Designing a minibinder for a histone deacetylase interacting domain

The target is a histone deacetylase interacting domain-containing protein from the Brassicaceae, possibly just one domain of it.

Target sequence: MDGEGSKPKANIDDAYAYLRTVKDKFHNDHDKYDKFLAIMNNFEARRIDKAHCIIEVRELFKGHQDLISGFNKFLPESLEISCGPT

Its binding site is mostly helical, with hydrophobic side chains mixed among polar and charged ones. The binder is a helical protein of 92 residues.

Starting design: MLFKKIVDRFKKKYGPDNPLVREILQILASPEGQAIFTIIYFSGNIEENIDKLARHLLKRLLKKYPNISPKEREYLFKLLKKVLRELRRAMQ

Computed backbone of the complex, before any changes:
């Protein structure tokens, strides 16, 4: 009963903890934190779709595997497949 | 911006008589508030998290205004849930 057949669902506490991790990581580089917020806002405003949003997050956090892995926890499996080579 | 458009509608309808409504909707409409909502929307869990998100927003307001009555807290909580449900529907 290891939960292998059922993925843990991310909740609001996880989202706040992730955002705090991003903010702390870029404490001395507020441009990167602000860019992350802008990517999320652009998706909300429908300026970019989900696939582009994920690509931009991965590019922004290049070199920070912990932040990429943390963001992937909020992605459904279908979005992971649709974010192949683009 | 659809998020800001919806929040501004609620500010216009419920904000003129209640500065706490204006303040809490400003917290929701902040870049961080929008990002949290979007992150949870990606996961498909927004309906399951509406109560928790409304509570988080109230907690942030209470740090600025610790003397908000329980009756007004419940009013703001119900209003926030109404706004969050409309935001979820608009993003579908």

All structures and binding outcomes here are computed, and none has been tested experimentally. Swaps always refer to the binder, and the starting design serves as the first lead.

Variant 1. Phe42Asp + Ala90Met. Phe42, in helix 3, rests against target Phe43, Lys50, Cys53, Phe71 and Leu75, while Ala90, in helix 5, makes a backbone hydrogen bond to target Arg46. The variant is predicted to associate far less readily and is dropped. No reliable binding arrangement emerges, plausibly because burying a carboxylate among hydrophobic groups is costly, though Met90 may contribute.

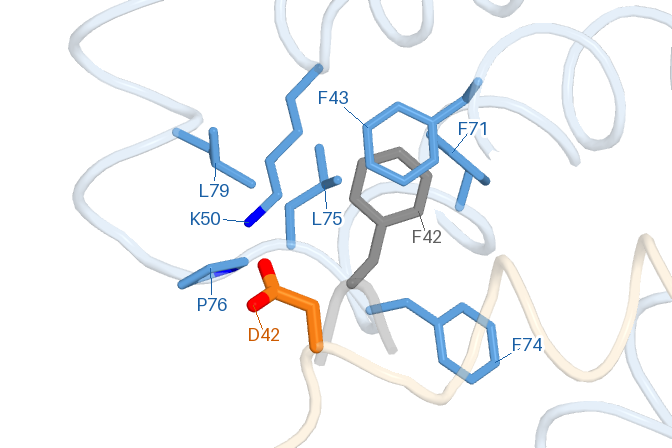
Phe42Asp overlaid on the starting pose near target Phe43, Phe71 and Leu75, with the old side chain gray, the new one orange and target residues blue. Each close-up shows one of several predicted models, with close polar atoms joined by dashes; a bond that most other predictions lack is treated as absent in the text.

Variant 2. Phe42Leu + His56Arg. Phe42 occupies that same pocket; His56, in helix 4, touches target Ile12 and Tyr16 and hydrogen-bonds to Asp13. The binder ends up with better predicted binding and becomes the current lead. Leu42 keeps most of the pocket contacts, and Arg56 forms a salt bridge with target Asp13. That charge pairing may help, but the swaps are not tested separately.

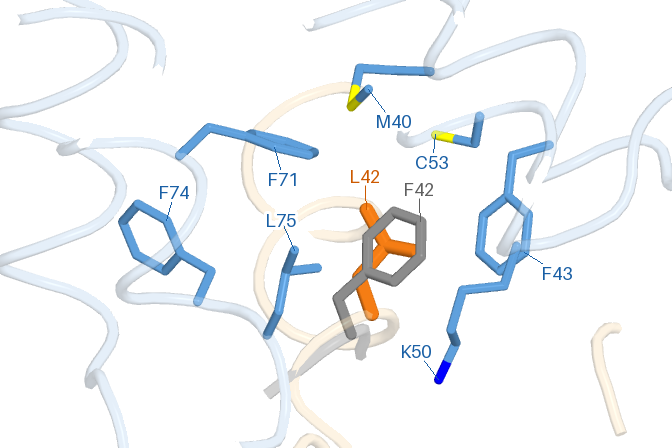
Phe42Leu among target Phe43, Lys50, Cys53 and Phe71.

Variant 3. Leu53Ile + Gln92Trp. Leu53, in helix 4, contacts target Ile12 and Tyr16, and the terminal Gln92 makes a backbone hydrogen bond to target Arg46. The predicted consequence for complex formation is a loss, so the lead stands. Ile53 no longer reaches Tyr16, perhaps because it branches closer to the backbone, and Trp92 trades the hydrogen bond for packing against Arg46. Either could be responsible.

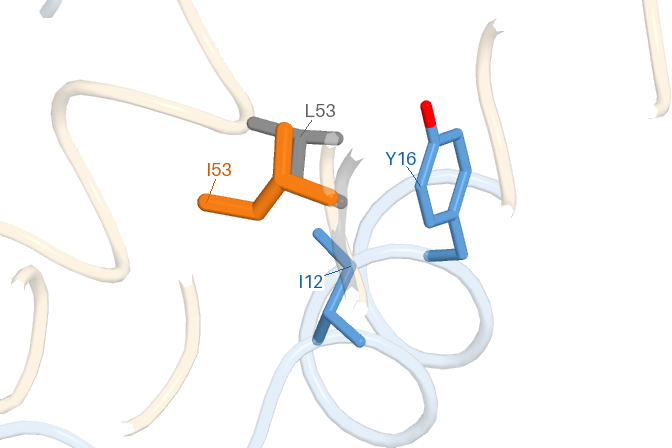
Leu53Ile beside target Ile12 and Tyr16.

Variant 4. Pro31Lys + Gln34Val + Leu53Phe. In helix 3, Pro31 grazes target Leu37 and Gln34 grazes target Asn41 and Glu44; Leu53 spans target Ile12 and Tyr16. This variant is predicted to associate more readily and takes the lead. Lys31 and Val34 turn those glancing contacts into real packing, Lys31 adds a backbone hydrogen bond to Asn41, and Phe53 keeps both partners. A snugger fit probably explains the joint gain.

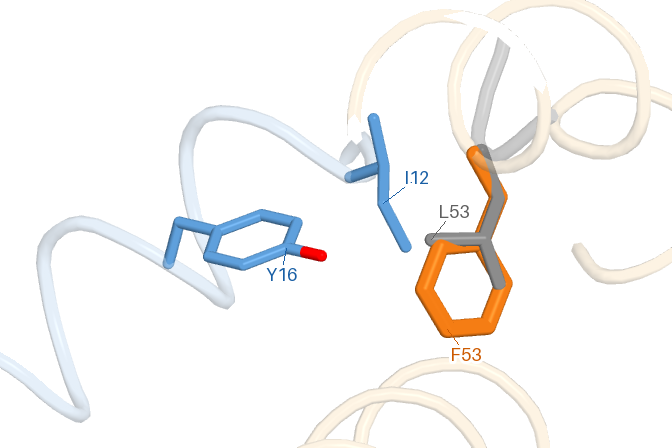
Leu53Phe beside target Ile12 and Tyr16.

Variant 5. Phe53Trp + Leu57Ile. Phe53 lies against target Ile12 and Tyr16, which its helix 4 neighbor Leu57 only brushes at Tyr16. Modelled binding ends up about as good as before, and the lead is unchanged. Trp53 adds a hydrogen bond to Tyr16, while Ile57 has no consistent target contact. Position 53 apparently has room for a larger ring.

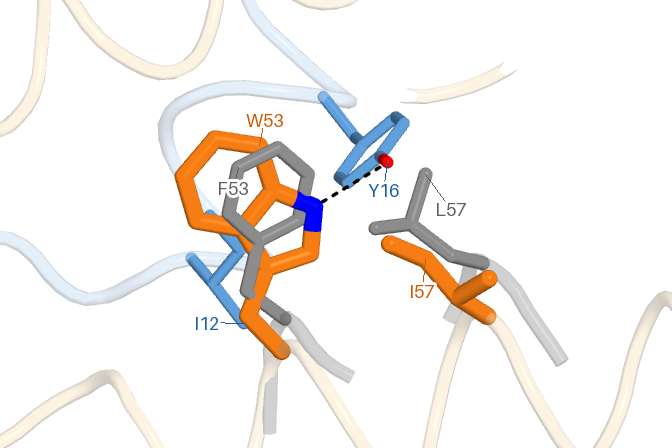
Phe53Trp + Leu57Ile near target Ile12 and Tyr16.

Variant 6. Leu2Thr + Ile39Leu. Leu2, at the N-terminus, skims target Glu44, and Ile39, in helix 3, contacts target Ala15, Phe36 and Phe74. For complex formation the prediction is a gain, and both swaps carry forward. Thr2 stays marginal, whereas Leu39 exchanges target Phe36 for Met40 and Phe71, and binder Thr38 gains a hydrogen bond to the Met40 backbone. Leucine's shape may seat the helix better, although its effect is not isolated.

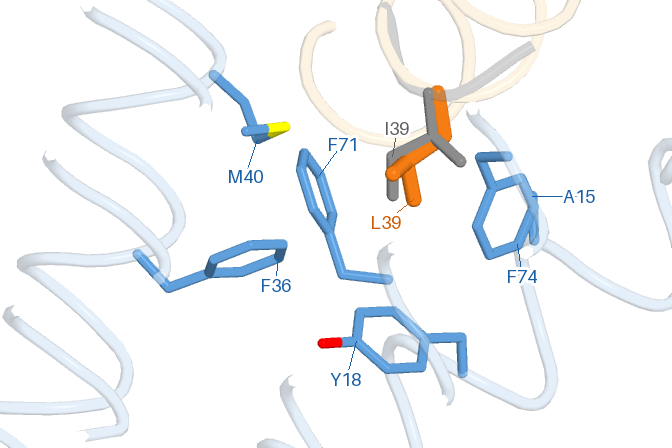
Ile39Leu among target Ala15, Phe36, Met40, Phe71 and Phe74.

Variant 7. Thr2Lys + Leu42Phe + Lys52Asn. Thr2 skims target Glu44; Leu42 contacts target Phe43, Lys50 and Phe71; Lys52, in helix 4, touches target Ile12 and pairs with Asp13. The variant is expected to associate about as readily as the current lead, which stays. Lys2 remains peripheral. Phe42 reaches more of the pocket, but Asn52 gives up the salt bridge and most of its packing, so the effects may cancel.

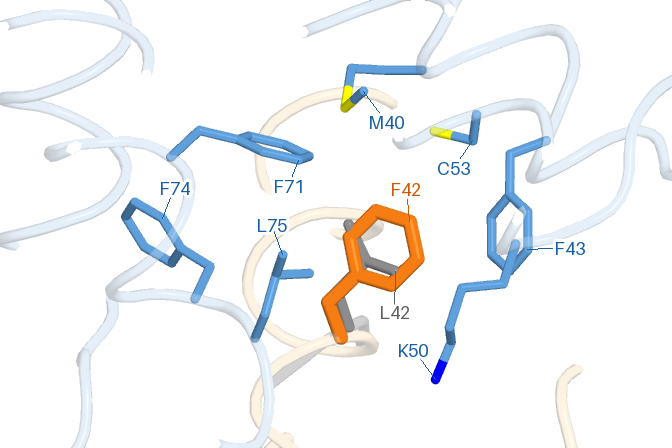
Leu42Phe among target Met40, Phe43, Cys53, Phe71 and Leu75.

Variant 8. Phe3Ala + Asn49Glu. Phe3, in helix 1, touches target Glu44 and bonds to it through the backbone. Asn49, in helix 4, contacts target Asn11 and Ile12 and hydrogen-bonds to the Ile12 backbone. The binder ends up with better computed binding and becomes the current lead. Both hydrogen bonds survive, so the ring at position 3 seems dispensable. Elsewhere, binder Thr2 meets target Ala45, and binder Glu32 gains target Tyr33 and a salt bridge with Lys23. These shifts may matter more, since the swapped residues' own contacts do not explain the gain.

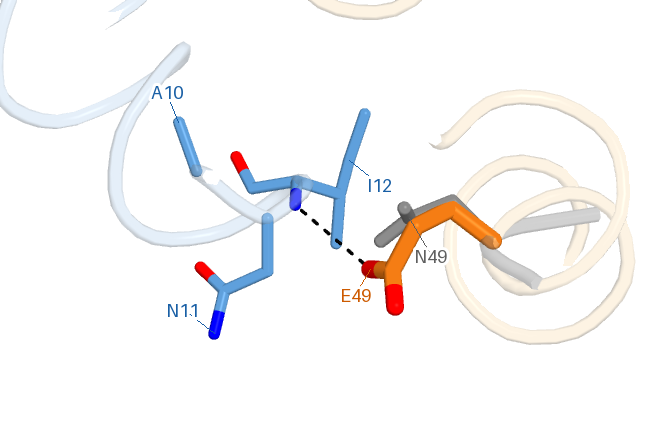
Asn49Glu beside target Ala10, Asn11 and Ile12.

Variant 9. Asn45Ser + Lys52His. Asn45, in helix 4, touches target Lys9 and hydrogen-bonds to the Ala10 backbone; Lys52 leans on target Ile12. The prediction shows no real difference in complex formation, so neither swap is kept. Ser45 retains the bond but loses Lys9, which now pairs with binder Glu48, and His52 adds a hydrogen bond to target Asp13. This edge seems to accept alternative polar arrangements.

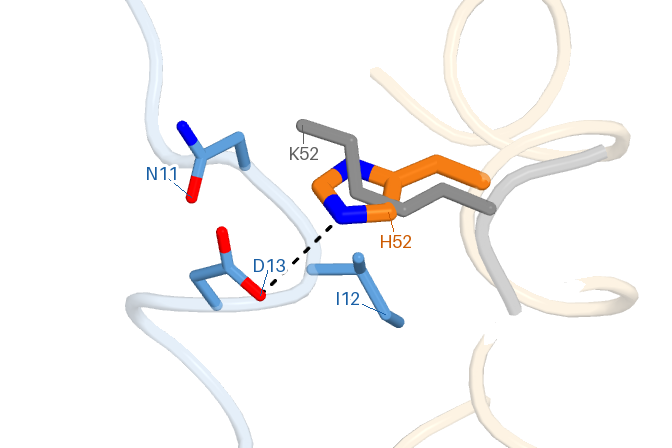
Lys52His beside target Asn11, Ile12 and Asp13.

Variant 10. Ile36Gln + Phe53Gly + Arg56His. Ile36, in helix 3, nestles against target Ile12, Ala15, Tyr16 and Leu19. Phe53 also covers Ile12 and Tyr16, and Arg56 touches Tyr16 and pairs with target Asp13. Predicted association is far poorer, and the lead stands. The model finds no convincing complex. Together the swaps probably strip the hydrophobic cover and salt bridge from one target helix, and glycine may also loosen binder helix 4.

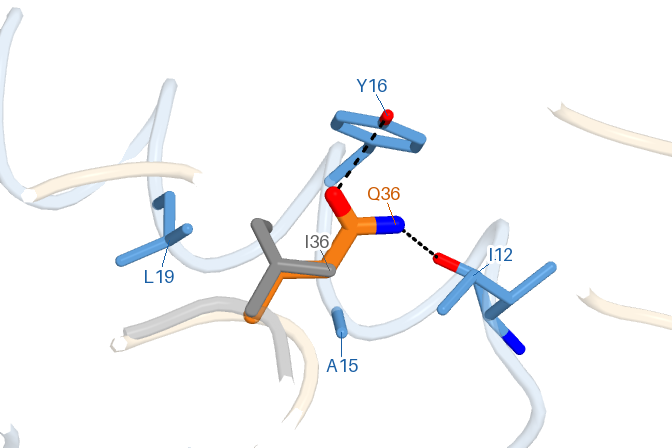
Ile36Gln near target Ile12, Ala15, Tyr16 and Leu19.

Variant 11. Glu49Gln + Ala90Ser. Glu49 touches target Asn11 and bonds to the Ile12 backbone; Ala90 bonds through its backbone to target Arg46. The binder is predicted to bind about as well as before, leaving the lead in place. Both replacements preserve these contacts, suggesting that position 49 needs no negative charge.

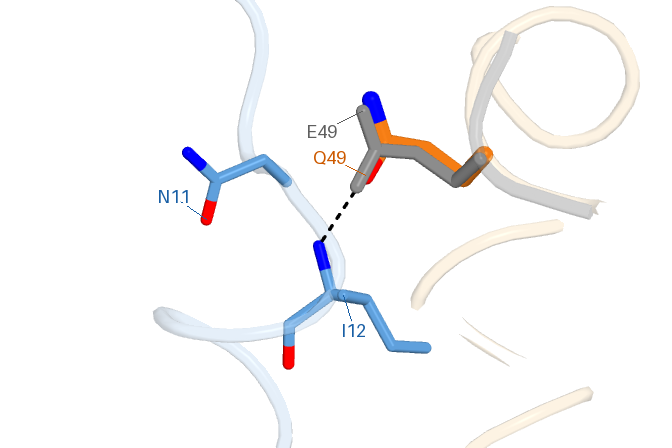
Glu49Gln beside target Asn11 and Ile12.

Variant 12. Thr2Arg + Ile40Gln. Thr2 touches target Ala45, and Ile40, in helix 3, contacts target Asn11, Ile12 and Ala15. The computed effect on complex formation is negligible, and the lead is retained. Gln40 loses Ala15 but hydrogen-bonds to the target backbone at Ala10 and Ile12. Arg2 lands by the like-charged target Arg46, and binder Glu32 loses target Lys23 and Tyr33. The new bonds may offset these costs.

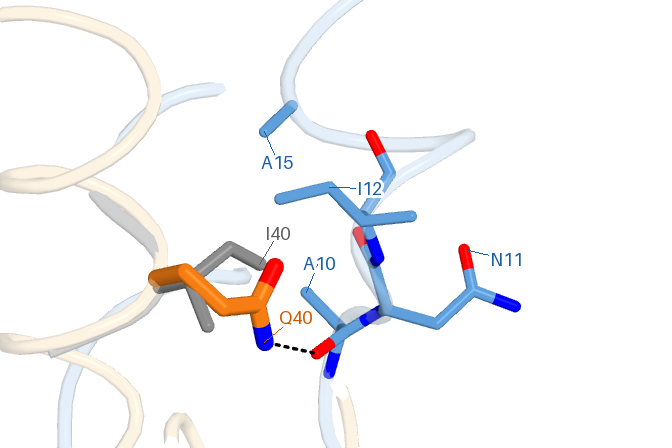
Ile40Gln beside target Ala10, Asn11, Ile12 and Ala15.

Variant 13. Leu39Lys + Tyr41His. Leu39 sits among target Ala15, Tyr18, Met40, Phe71 and Phe74, while Tyr41, also in helix 3, lies against target Phe43. The variant is predicted to associate far less readily and is set aside. It has no dependable docked position. A charge in a hydrophobic pocket is a likely cause, though the smaller ring at 41 could also hurt.

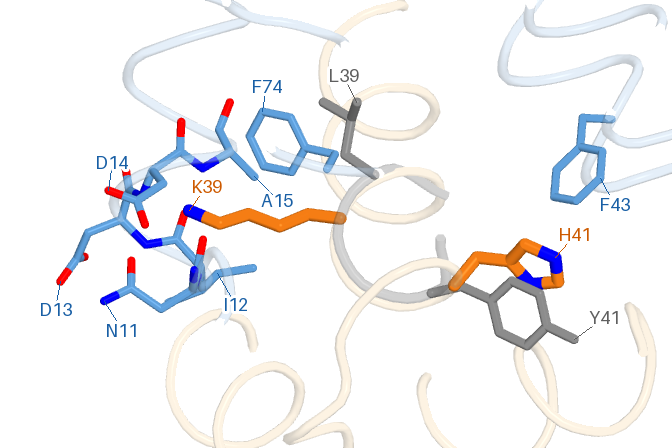
Leu39Lys + Tyr41His overlaid on the lead's pose near target Ala15, Phe43 and Phe74.

Variant 14. Tyr41Leu + Gly44Ser. Tyr41 contacts target Phe43, and Gly44, in the loop between helices 3 and 4, makes a backbone hydrogen bond to target Lys9. Predicted binding ends up far worse, so the lead holds. With no trustworthy complex to inspect, the cause is uncertain: the aromatic contact may matter, or the turn may need a backbone shape that glycine adopts easily.

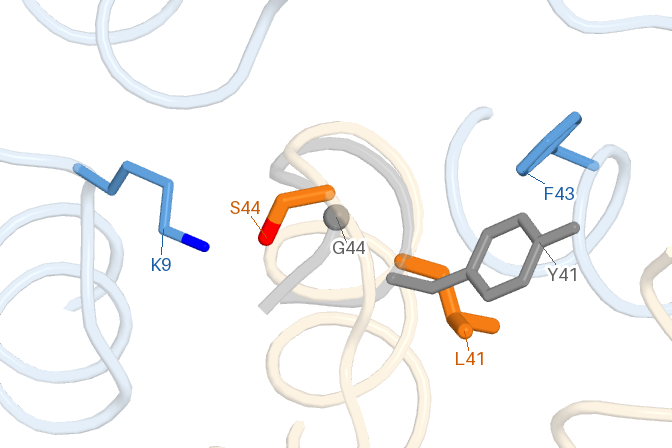
Tyr41Leu + Gly44Ser near target Lys9 and Phe43.

Variant 15. Lys52Val + Met91Tyr. Lys52 touches target Ile12; Met91, in helix 5, contacts target Phe43 and Glu44 and makes a backbone hydrogen bond to Arg46. The modelled result for complex formation is a loss, and the swaps are discarded. Val52 keeps Ile12, while Tyr91 hydrogen-bonds to Glu44 but gives up Phe43 and Arg46. Flexible methionine may fit here better, though binder Thr2 and Ile36 also lose some packing.

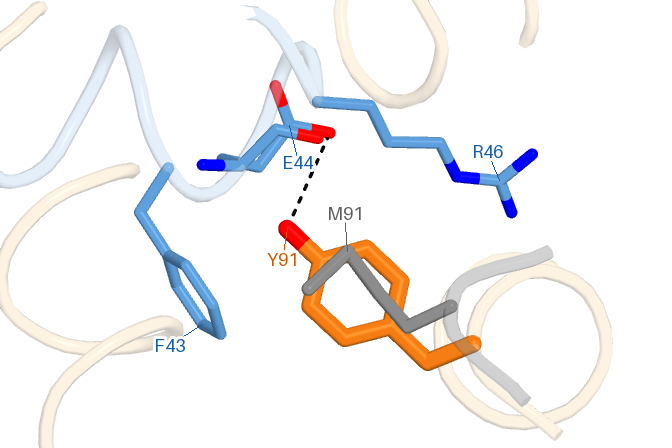
Met91Tyr beside target Phe43, Glu44 and Arg46.

Variant 16. Glu32Arg + Leu39Lys. Glu32, in helix 3, contacts target Leu19, Tyr33 and Leu37, hydrogen-bonds to Tyr33 and pairs with Lys23; Leu39 fills its hydrophobic pocket. The variant is expected to associate far less readily, and the lead remains. No credible complex is found. Lys39 appears in variant 13 too, strengthening the suspicion against it, but Arg32 could also repel Lys23.

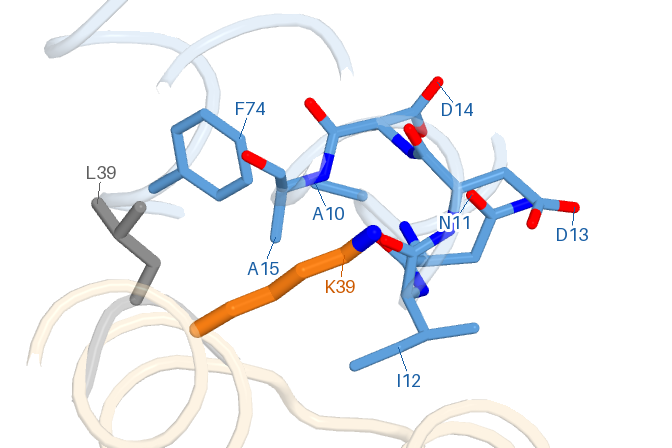
Leu39Lys overlaid on the lead's pose near target Ile12, Ala15 and Phe74.

The best design overall is variant 8, with a confidently modelled interface and far better predicted binding than the start. It carries Leu2Thr + Phe3Ala + Pro31Lys + Gln34Val + Ile39Leu + Phe42Leu + Asn49Glu + Leu53Phe + His56Arg.

Final design: MTAKKIVDRFKKKYGPDNPLVREILQILASKEGVAIFTLIYLSGNIEEEIDKFARRLLKRLLKKYPNISPKEREYLFKLLKKVLRELRRAMQ

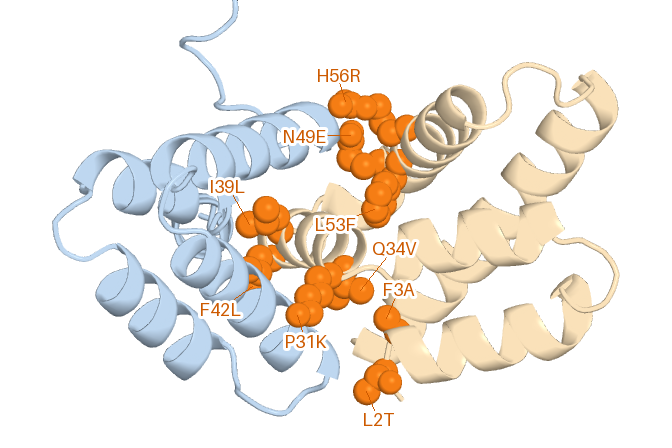
The final complex, with the target pale blue, the binder pale orange and side chains that differ from the start as orange spheres.

For this target, the predictions favor a hydrophobic face on binder helix 3: Ile36 against target Tyr16 and Leu19, Leu39 against target Met40, Phe71 and Phe74, and Tyr41 with leucine or phenylalanine at 42 against target Phe43. Helix 4 does well with an aromatic residue at 53 over target Ile12 and Tyr16, and a hydrogen-bonding side chain at 49. Around this core, the favored design pairs binder Glu32 with target Lys23 and binder Arg56 with target Asp13, and retains Gly44 and Met91. Positions 2, 40, 45 and 52 appear more forgiving.

The predictions argue against charge at 39 or 42, stripping the cover from target Ile12 and Tyr16, and altering Tyr41 and Gly44 together. Because every variant combines swaps, these preferences remain inferences about the individual positions.